# Design review: a nanobody against Crk-like protein

The target is Crk-like protein, a signalling adaptor; the chain used here may be only one domain of it. The binder is a nanobody. What follows about structure and binding was computed, not measured at the bench.

Target sequence: GSSGSSGPLPSTQNGPVFAKAIQKRVPCAYDKTALALEVGDIVKVTRMNINGQWEGEVNGRKGLFPFTHVKIFDPQNPDENESGPSSG

Starting nanobody: QVQLQESGGGLVQPGGSLRLSCAASGSNFELLAMGWYRQAPGKQREQVATIIFGVIPLYADSVKGRFTISRDNAKNTVYLQMNSLKPEDTAVYYCNAIYRRPDGGVYESWGQGTQVTVSS

A model of the two together, with the target as the first chain:
């Protein structure tokens, strides 16, 4: 039997933006608004302020983080670009 | 390290349009965001539009629906299309870039500014 090619995408594309932490962030203990990040954390981004202070969630923890510590990724291809260049 | 070259400013009548361009150049950097700010005489500089790479563009409320920021990824260039210009849009417009260097540090560059004057 033929495998059907996928047709047009489903009608709903409303979802949170996901990003992968590329820099560790250790906020001060008294800064209750800051989100701690470890390299490789998957951040669910819930708000993108124009000033670059984004709001998101990691492992059930919510807080603010600078956009420069994460990289937006395509959730359909989370692992496809793991083949990096040879070590230099 | 990142240098920004702006163009496209000028004098225009109310209701008119202008398109600003800003090209980022340099070596050994990764652009994270580019955007436009403006400063009118006697006022504080304000953010107008920002494009963070991989994200939809963001705009100040005062320009939503009239200004459009876009980018040419192949050339590290952003454009600001300004339509339905009003006299209150008169200002020096500055290009801004946020970038990362190989040391992992995050840096900011500004253009020299381009004058936009909306007057009849």
């Amino acid at each position: 039997g033929s495998s059907g090619s996928s047709g047009p995408l489903p009608s709903t594309q409303n979802g949170p933006v996901f990003a992968k932490a590329i820099q560790k962030r250790v906020p001060c203990a008294y800064d209750k608004t800051a989100l701690a990040l470890e390299v490789g954390d998957i951040v669910k981004v819930t708000r993108m302020n124009i000033n670059g202070q984004w709001e998101g969630e990691v492992n059930g923890r919510k807080g603010l983080f600078p956009f420069t510590h994460v990289k937006i990724f395509d959730p359909q291809n989370p692992d496809e670009n793991e083949s990096g260049p040879s070590s230099g | 390290q990142v240098q920004l070259q702006e163009s496209g400013g000028g004098l225009v009548q109310p209701g008119g349009s202008l398109r600003l361009s800003c090209a980022a150049s340099g070596s050994n950097f990764e652009l994270l965001a580019m955007g436009w700010y403006r400063q009118a005489p006697g006022k504080q500089r304000e953010q107008v539009a920002t494009i963070i790479f991989g994200v939809i563009p963001l705009y100040a409320d005062s320009v939503k629906g009239r200004f459009t920021i876009s980018r040419d990824n192949a050339k590290n260039t952003v454009y600001l299309q300004m339509n339905s210009l009003k006299p209150e849009d008169t200002a020096v417009y500055y290009c801004n870039a946020i970038y990362r260097r190989p040391d992992g540090g995050v840096y900011e560059s500004w253009g020299q500014g381009t004058q936009v004057t909306v007057s009849s």

Residues are numbered sequentially along each chain shown, so the nanobody numbers do not follow an antibody scheme.

## The site

The starting nanobody was modelled against a largely greasy face of the target, with M48, I50, W54, F67 and I72 at its core and T68 at one edge. In CDR1, binder L32 touched F67 and T68, and A33 touched F67. In CDR2, I52 lay against W54 and F67, V55 met M48, W54 and I72, and L58 covered M48 and I50. Framework residue Q47 contacted I50 and hydrogen-bonded through its side chain to that residue's backbone. In CDR3, I98 sat on F67 and V106 on T68, while the R100 side chain hydrogen-bonded to Q23 and to the backbone of T68.

Each variant below carried its changes on the current lead, meaning the best design up to that point.

## 1. L32A

This change shortened a CDR1 side chain that had rested on target residues F67 and T68.

Here is the call for L32A: binding is predicted up, by a plain margin. A32 kept only a slight contact with F67. Elsewhere, binder I56 picked up M48 and I72, while neighboring V55 let go of both. The new I56 contacts may have made up for the lost leucine surface, though they do not fully explain a gain. L32A was carried forward.

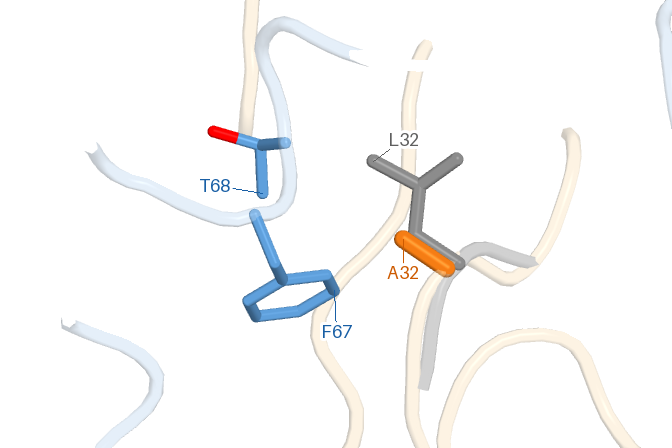
Close-up of L32A, with the old side chain gray, the new one orange, and target residues F67 and T68 blue. The close-ups each come from a single predicted structure, whose polar contacts are dashed; a bond that most other predictions lack is treated as absent in the text.

## 2. I52F

Position 52 is in CDR2, where the isoleucine touched W54 and F67 of the target.

After I52F, the binder is predicted to hold on to the target much more tightly than the current lead did. F52 kept W54 and F67 and added I50 and G52, and binder F53 gained a contact with V70. A likely reason is that the larger, aromatic side chain covers more of this greasy, aromatic patch. I52F joined L32A in the lead.

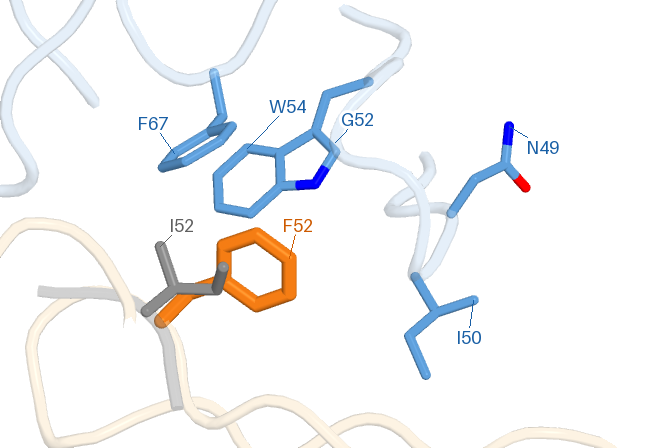
Close-up of I52F, with target residues N49, I50, G52, W54 and F67.

## 3. F52W

The same CDR2 position was changed again, this time to the largest aromatic residue. F52 had been touching I50, G52, W54 and F67.

Consider F52W. Relative to the current lead, the predicted affinity of this binder for the target is greatly lowered. The model gave no trustworthy placement for the variant, so there are no new contacts to read. Tryptophan is also aromatic, so its extra bulk is the likelier problem. The lead kept F52.

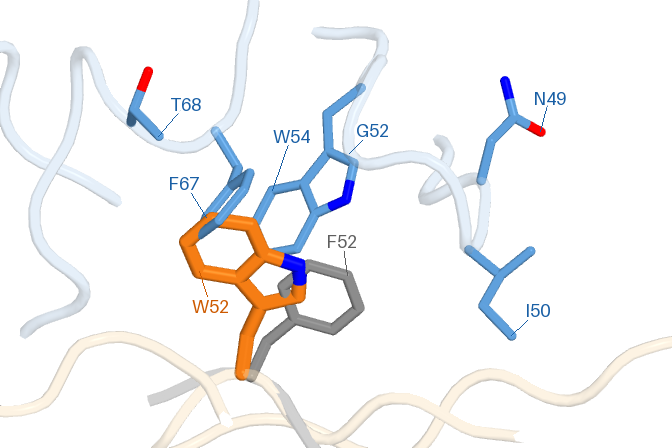
Close-up of F52W, the variant laid onto the earlier design's pose, with target residues N49, I50, G52, W54, F67 and T68.

## 4. I56K

In the current lead, CDR2 residue I56 contacted M48 and I72. This change put a long, positively charged side chain there.

Against the current lead, the I56K variant is predicted to lose on affinity, by a plain margin. K56 made only a faint contact with N14, and the pose shifted. Binder V55 took up M48 and I72, but F53 lost W54, F67 and V70. A charged group is probably a poor match for the greasy surface that I56 had covered. The change was dropped.

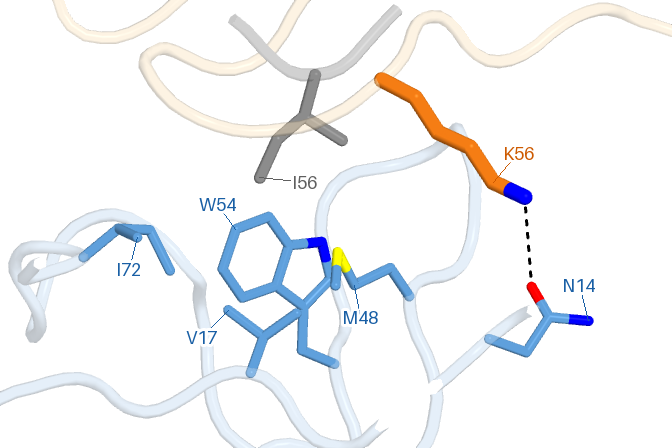
Close-up of I56K, with target residues N14, V17, M48, W54 and I72.

## 5. I56Y

Here the same isoleucine, still on M48 and I72, was replaced by a large aromatic side chain with a polar end.

The verdict on I56Y is unchanged binding, as predicted. Y56 held M48 and I72 and added V17. Against that, binder E30 lost its salt bridge with target K71, and F53 lost V70. Gains and losses may roughly have cancelled. The lead stayed as it was, with I56.

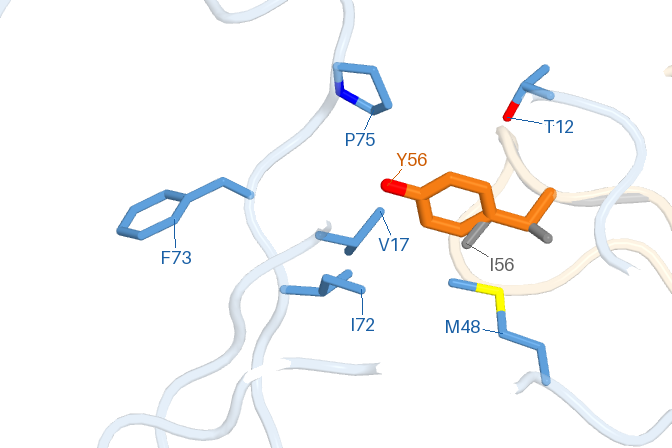
Close-up of I56Y, the old binder laid onto the new pose, with target residues T12, V17, M48, I72, F73 and P75.

## 6. E30Y

E30 is in CDR1, and its negative charge had formed a salt bridge with K71 on the target. The change swapped that charge for an aromatic ring.

Honestly, the E30Y mutant looks like a wash in the predictions. The pose shifted, and Y30 settled against G84 and P85. Binder G26 gained a backbone-to-backbone hydrogen bond with G88, and N28 and F29 each gained one with S86. These new contacts may have offset the lost charge pairing. E30 was retained.

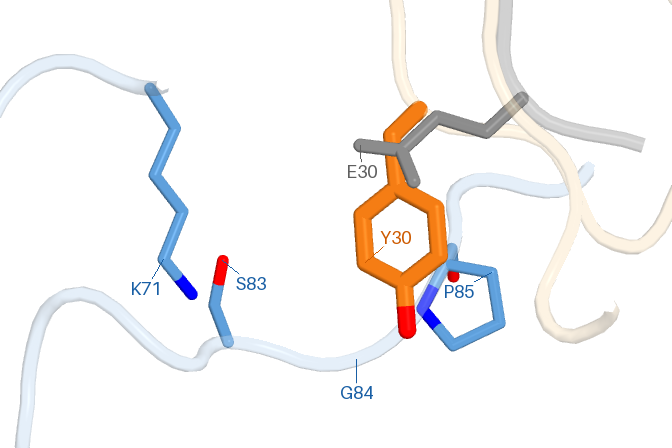
Close-up of E30Y, with target residues K71, S83, G84 and P85.

## 7. F52V

This variant returned to CDR2 position 52, replacing the phenylalanine on I50, G52, W54 and F67 with a small, branched greasy residue.

Here is the call for F52V: binding is predicted down, by a plain margin. V52 still touched W54 and F67 but no longer reached I50 or G52. The loss of size and of the aromatic ring probably explains it, since the side chain remained greasy. F52 stayed in the lead.

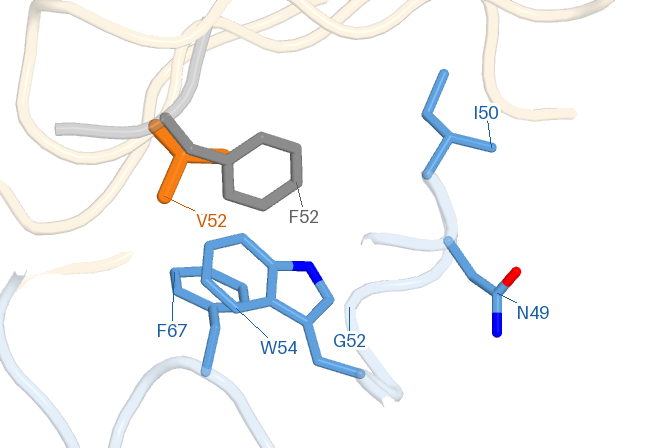
Close-up of F52V, with target residues N49, I50, G52, W54 and F67.

## 8. T50A + F52Y + F53E

Three CDR2 changes came together. T50 had only brushed I50. F52 covered I50, G52, W54 and F67, and F53 lay across W54, F67, V70, K71 and I72.

After T50A + F52Y + F53E, the binder is predicted to hold on to the target far more loosely than the current lead did. A50 made the same slight contact as before. Y52 kept G52, W54 and F67, and its side chain hydrogen-bonded to the backbones of I50 and G52. E53 kept only I72. Placing a negative charge where a ring had covered greasy surface is a plausible cause, but the variant cannot separate the three changes. None was kept.

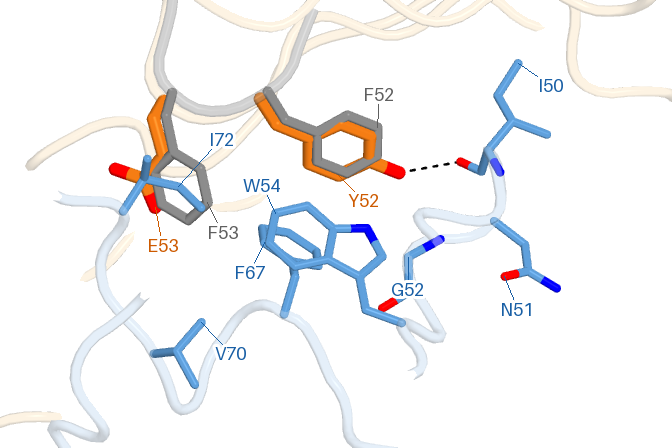
Close-up of F52Y + F53E, with target residues I50, N51, G52, W54, F67, V70 and I72.

## 9. F52T

Position 52 was tested with a small polar side chain in place of the phenylalanine on I50, G52, W54 and F67.

Consider F52T. Relative to the current lead, the predicted affinity of this binder for the target is greatly lowered. No dependable pose emerged, so the new contacts are unknown. Threonine is both smaller and more polar than phenylalanine, and either difference would suit this greasy patch poorly. F52 remained.

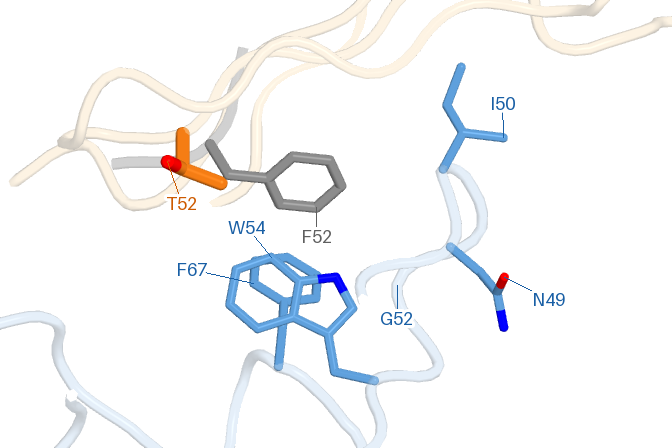
Close-up of F52T, the variant laid onto the earlier design's pose, with target residues N49, I50, G52, W54 and F67.

## 10. F52L + F53Q + V106A

This variant joined two CDR2 changes to one in CDR3. F52 touched I50, G52, W54 and F67; F53 touched W54, F67, V70, K71 and I72; V106 touched T68.

Against the current lead, the F52L + F53Q + V106A variant is predicted to lose on affinity, and by a large margin. The model could not place the interface reliably. All three changes gave up greasy bulk or aromatic surface, which may be the common thread, but their separate effects cannot be told apart. The lead was unchanged.

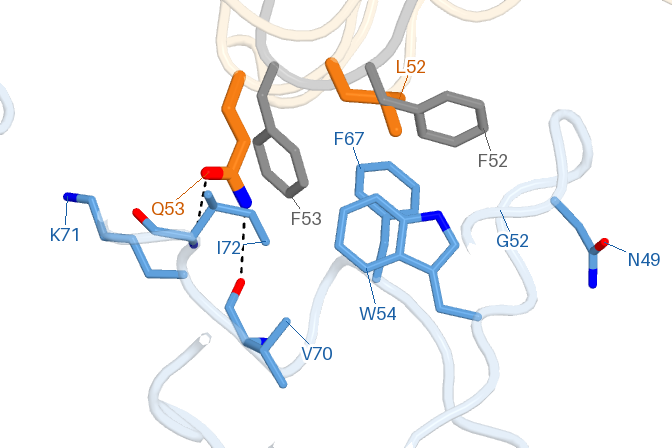
Close-up of F52L + F53Q, with target residues N49, G52, W54, F67, V70, K71 and I72.

## 11. I98Q

I98, in CDR3, had rested on F67. The change gave it a polar side chain of broadly similar size.

The verdict on I98Q is unchanged binding, again as a prediction. Q98 still touched F67, and binder A32 now did so too, while F53 lost K71. The retained contact with F67 may be why polarity cost little here. I98 stayed in the lead.

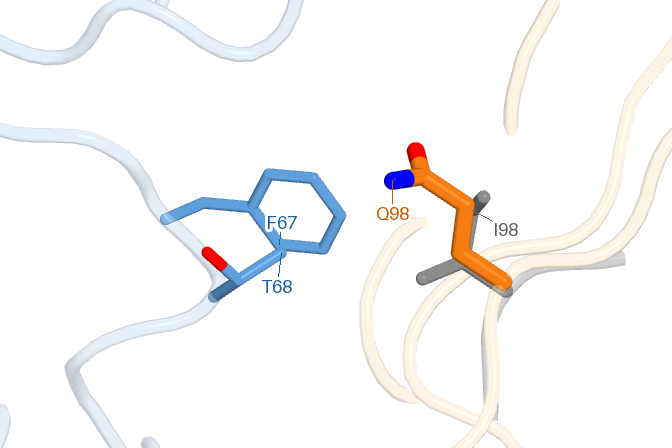
Close-up of I98Q, with target residues F67 and T68.

## 12. T50V

T50, in CDR2, only grazed I50 on the target. Valine is similar in size but lacks the hydroxyl group.

Honestly, the T50V mutant looks like a large step backward in the predictions. V50 made a fuller contact with I50, while F53 lost V70. That trade does not account for so large a drop, and the contacts offer no clear reason. T50 was kept.

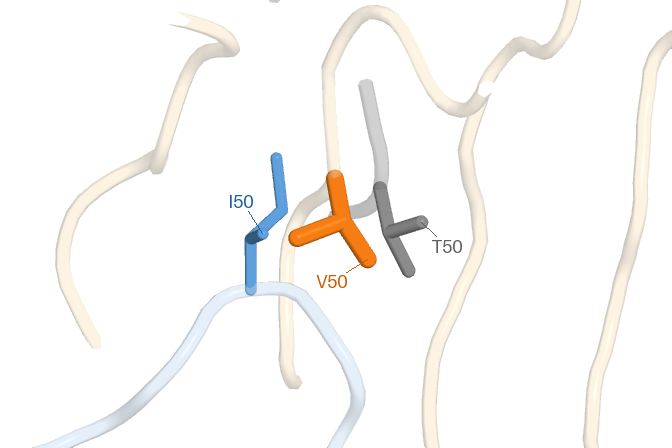
Close-up of T50V, with target residue I50.

## 13. I56V

The CDR2 isoleucine on M48 and I72 was shortened slightly, leaving it greasy and branched.

Here is the call for I56V: binding is predicted down, and steeply. V56 had no lasting contact with the target. Binder V55 took over M48 and I72, but F53 lost W54, F67 and V70. The shorter side chain may simply not reach far enough, although the size of the drop is surprising for so small a change. I56 remained.

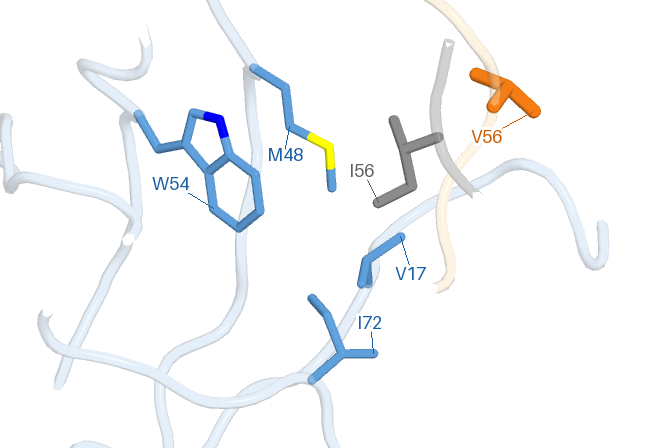
Close-up of I56V, with target residues V17, M48, W54 and I72.

## 14. V55I + I56Y + P57R

Three neighboring CDR2 residues changed at once. I56 touched M48 and I72, while V55 and P57 had no steady contact with the target.

After V55I + I56Y + P57R, the binder is predicted to hold on to the target more tightly than the current lead did, by a plain margin. The pose shifted. Y56 reached V17, M48 and I72, I55 and R57 still made no steady contact, and F53 lost K71. I56Y alone had been neutral, so the gain probably depends on one or both of its partners, but the contacts do not show how. All three changes were carried forward.

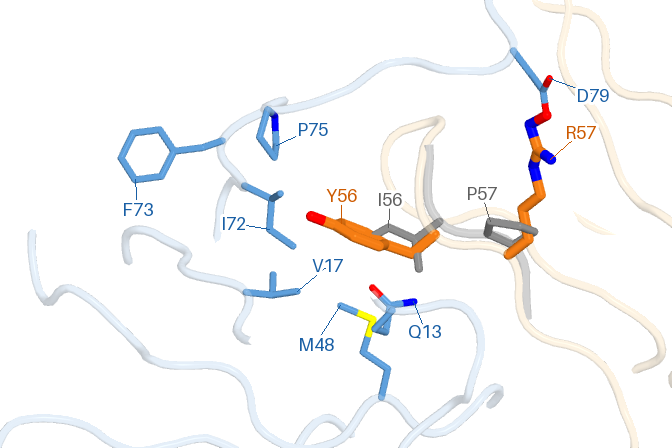
Close-up of I56Y + P57R, the old binder laid onto the new pose, with target residues Q13, V17, M48, I72, F73, P75 and D79.

## 15. I55N

This change replaced the new CDR2 isoleucine, which had no steady target contact, with a polar residue.

Consider I55N. Relative to the current lead, the predicted affinity of this binder for the target is greatly lowered. The variant had no reliable pose. Losing a greasy side chain may matter here, but the lead's contacts do not explain why. I55 was kept.

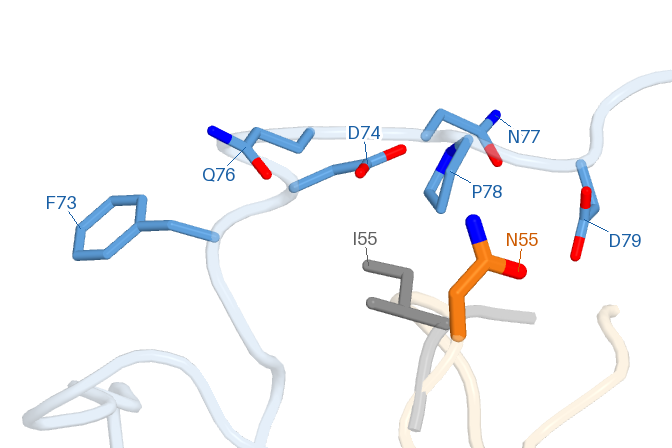
Close-up of I55N, the variant laid onto the earlier design's pose, with target residues F73, D74, Q76, N77, P78 and D79.

## 16. L58H

L58 sits at the end of CDR2, where it covered M48 and I50. The change brought in a more polar, ring-bearing side chain.

Against the current lead, the L58H variant is predicted to lose on affinity, by a large margin. Again the interface could not be placed with confidence. Histidine's polarity is probably a poor match for two greasy target residues. L58 stayed.

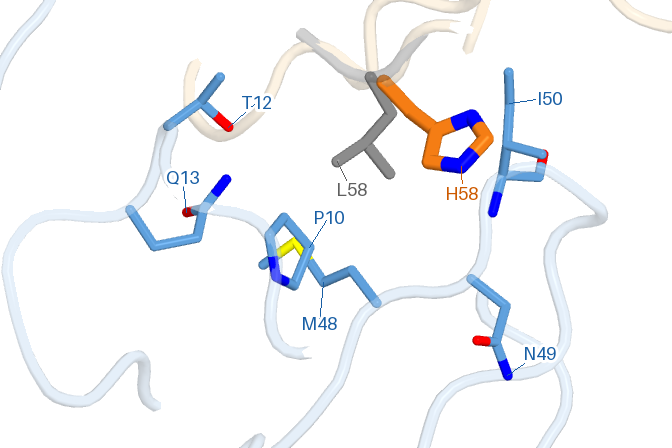
Close-up of L58H, the variant laid onto the earlier design's pose, with target residues P10, T12, Q13, M48, N49 and I50.

## 17. G105S

G105, in CDR3, had no steady contact with the target. Serine added a small polar side chain.

The verdict on G105S is unchanged binding, by prediction. The pose shifted, yet S105 made no steady contact either, which fits a small effect. The glycine was kept.

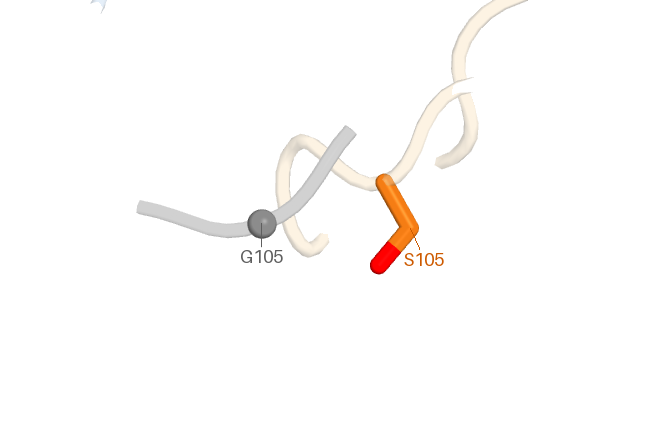
Close-up of G105S, with no target residue close enough to be drawn.

## Where the design ended

The best design was the one reached with V55I + I56Y + P57R, which also carried L32A and I52F. It is predicted to bind far better than the starting nanobody, and its modelled interface is moderately confident.

Final nanobody: QVQLQESGGGLVQPGGSLRLSCAASGSNFELAAMGWYRQAPGKQREQVATIFFGIYRLYADSVKGRFTISRDNAKNTVYLQMNSLKPEDTAVYYCNAIYRRPDGGVYESWGQGTQVTVSS

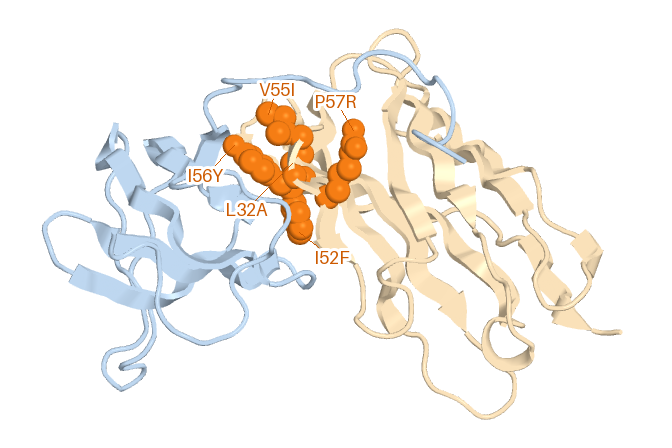
The whole final complex, with the target pale blue, the binder pale orange, and the side chains that differ from the start shown as orange spheres.

## What this target wants from a binder

The predictions favor a greasy, partly aromatic CDR2 laid over M48, I50, W54, F67 and I72. Position 52 is the clearest case: phenylalanine did best, while valine, threonine and tryptophan all fell behind, so both too little and too much bulk look risky. F53 spans W54, F67 and I72 and is worth keeping, though its replacements were tried only alongside other changes.

At position 56, isoleucine or tyrosine suits M48 and I72; lysine and the shorter valine did not. L58 should stay greasy over M48 and I50, judging by the one replacement tried. Position 55 also favors isoleucine over asparagine, even without a steady contact, and T50 is best left alone, for reasons the models do not reveal.

Other positions look more forgiving. Alanine served better than leucine at 32, glutamine was tolerated at 98, and the salt bridge from E30 to K71 could be exchanged for other contacts. The thing to avoid is putting charge or strong polarity into the CDR2 surface that covers the greasy patch.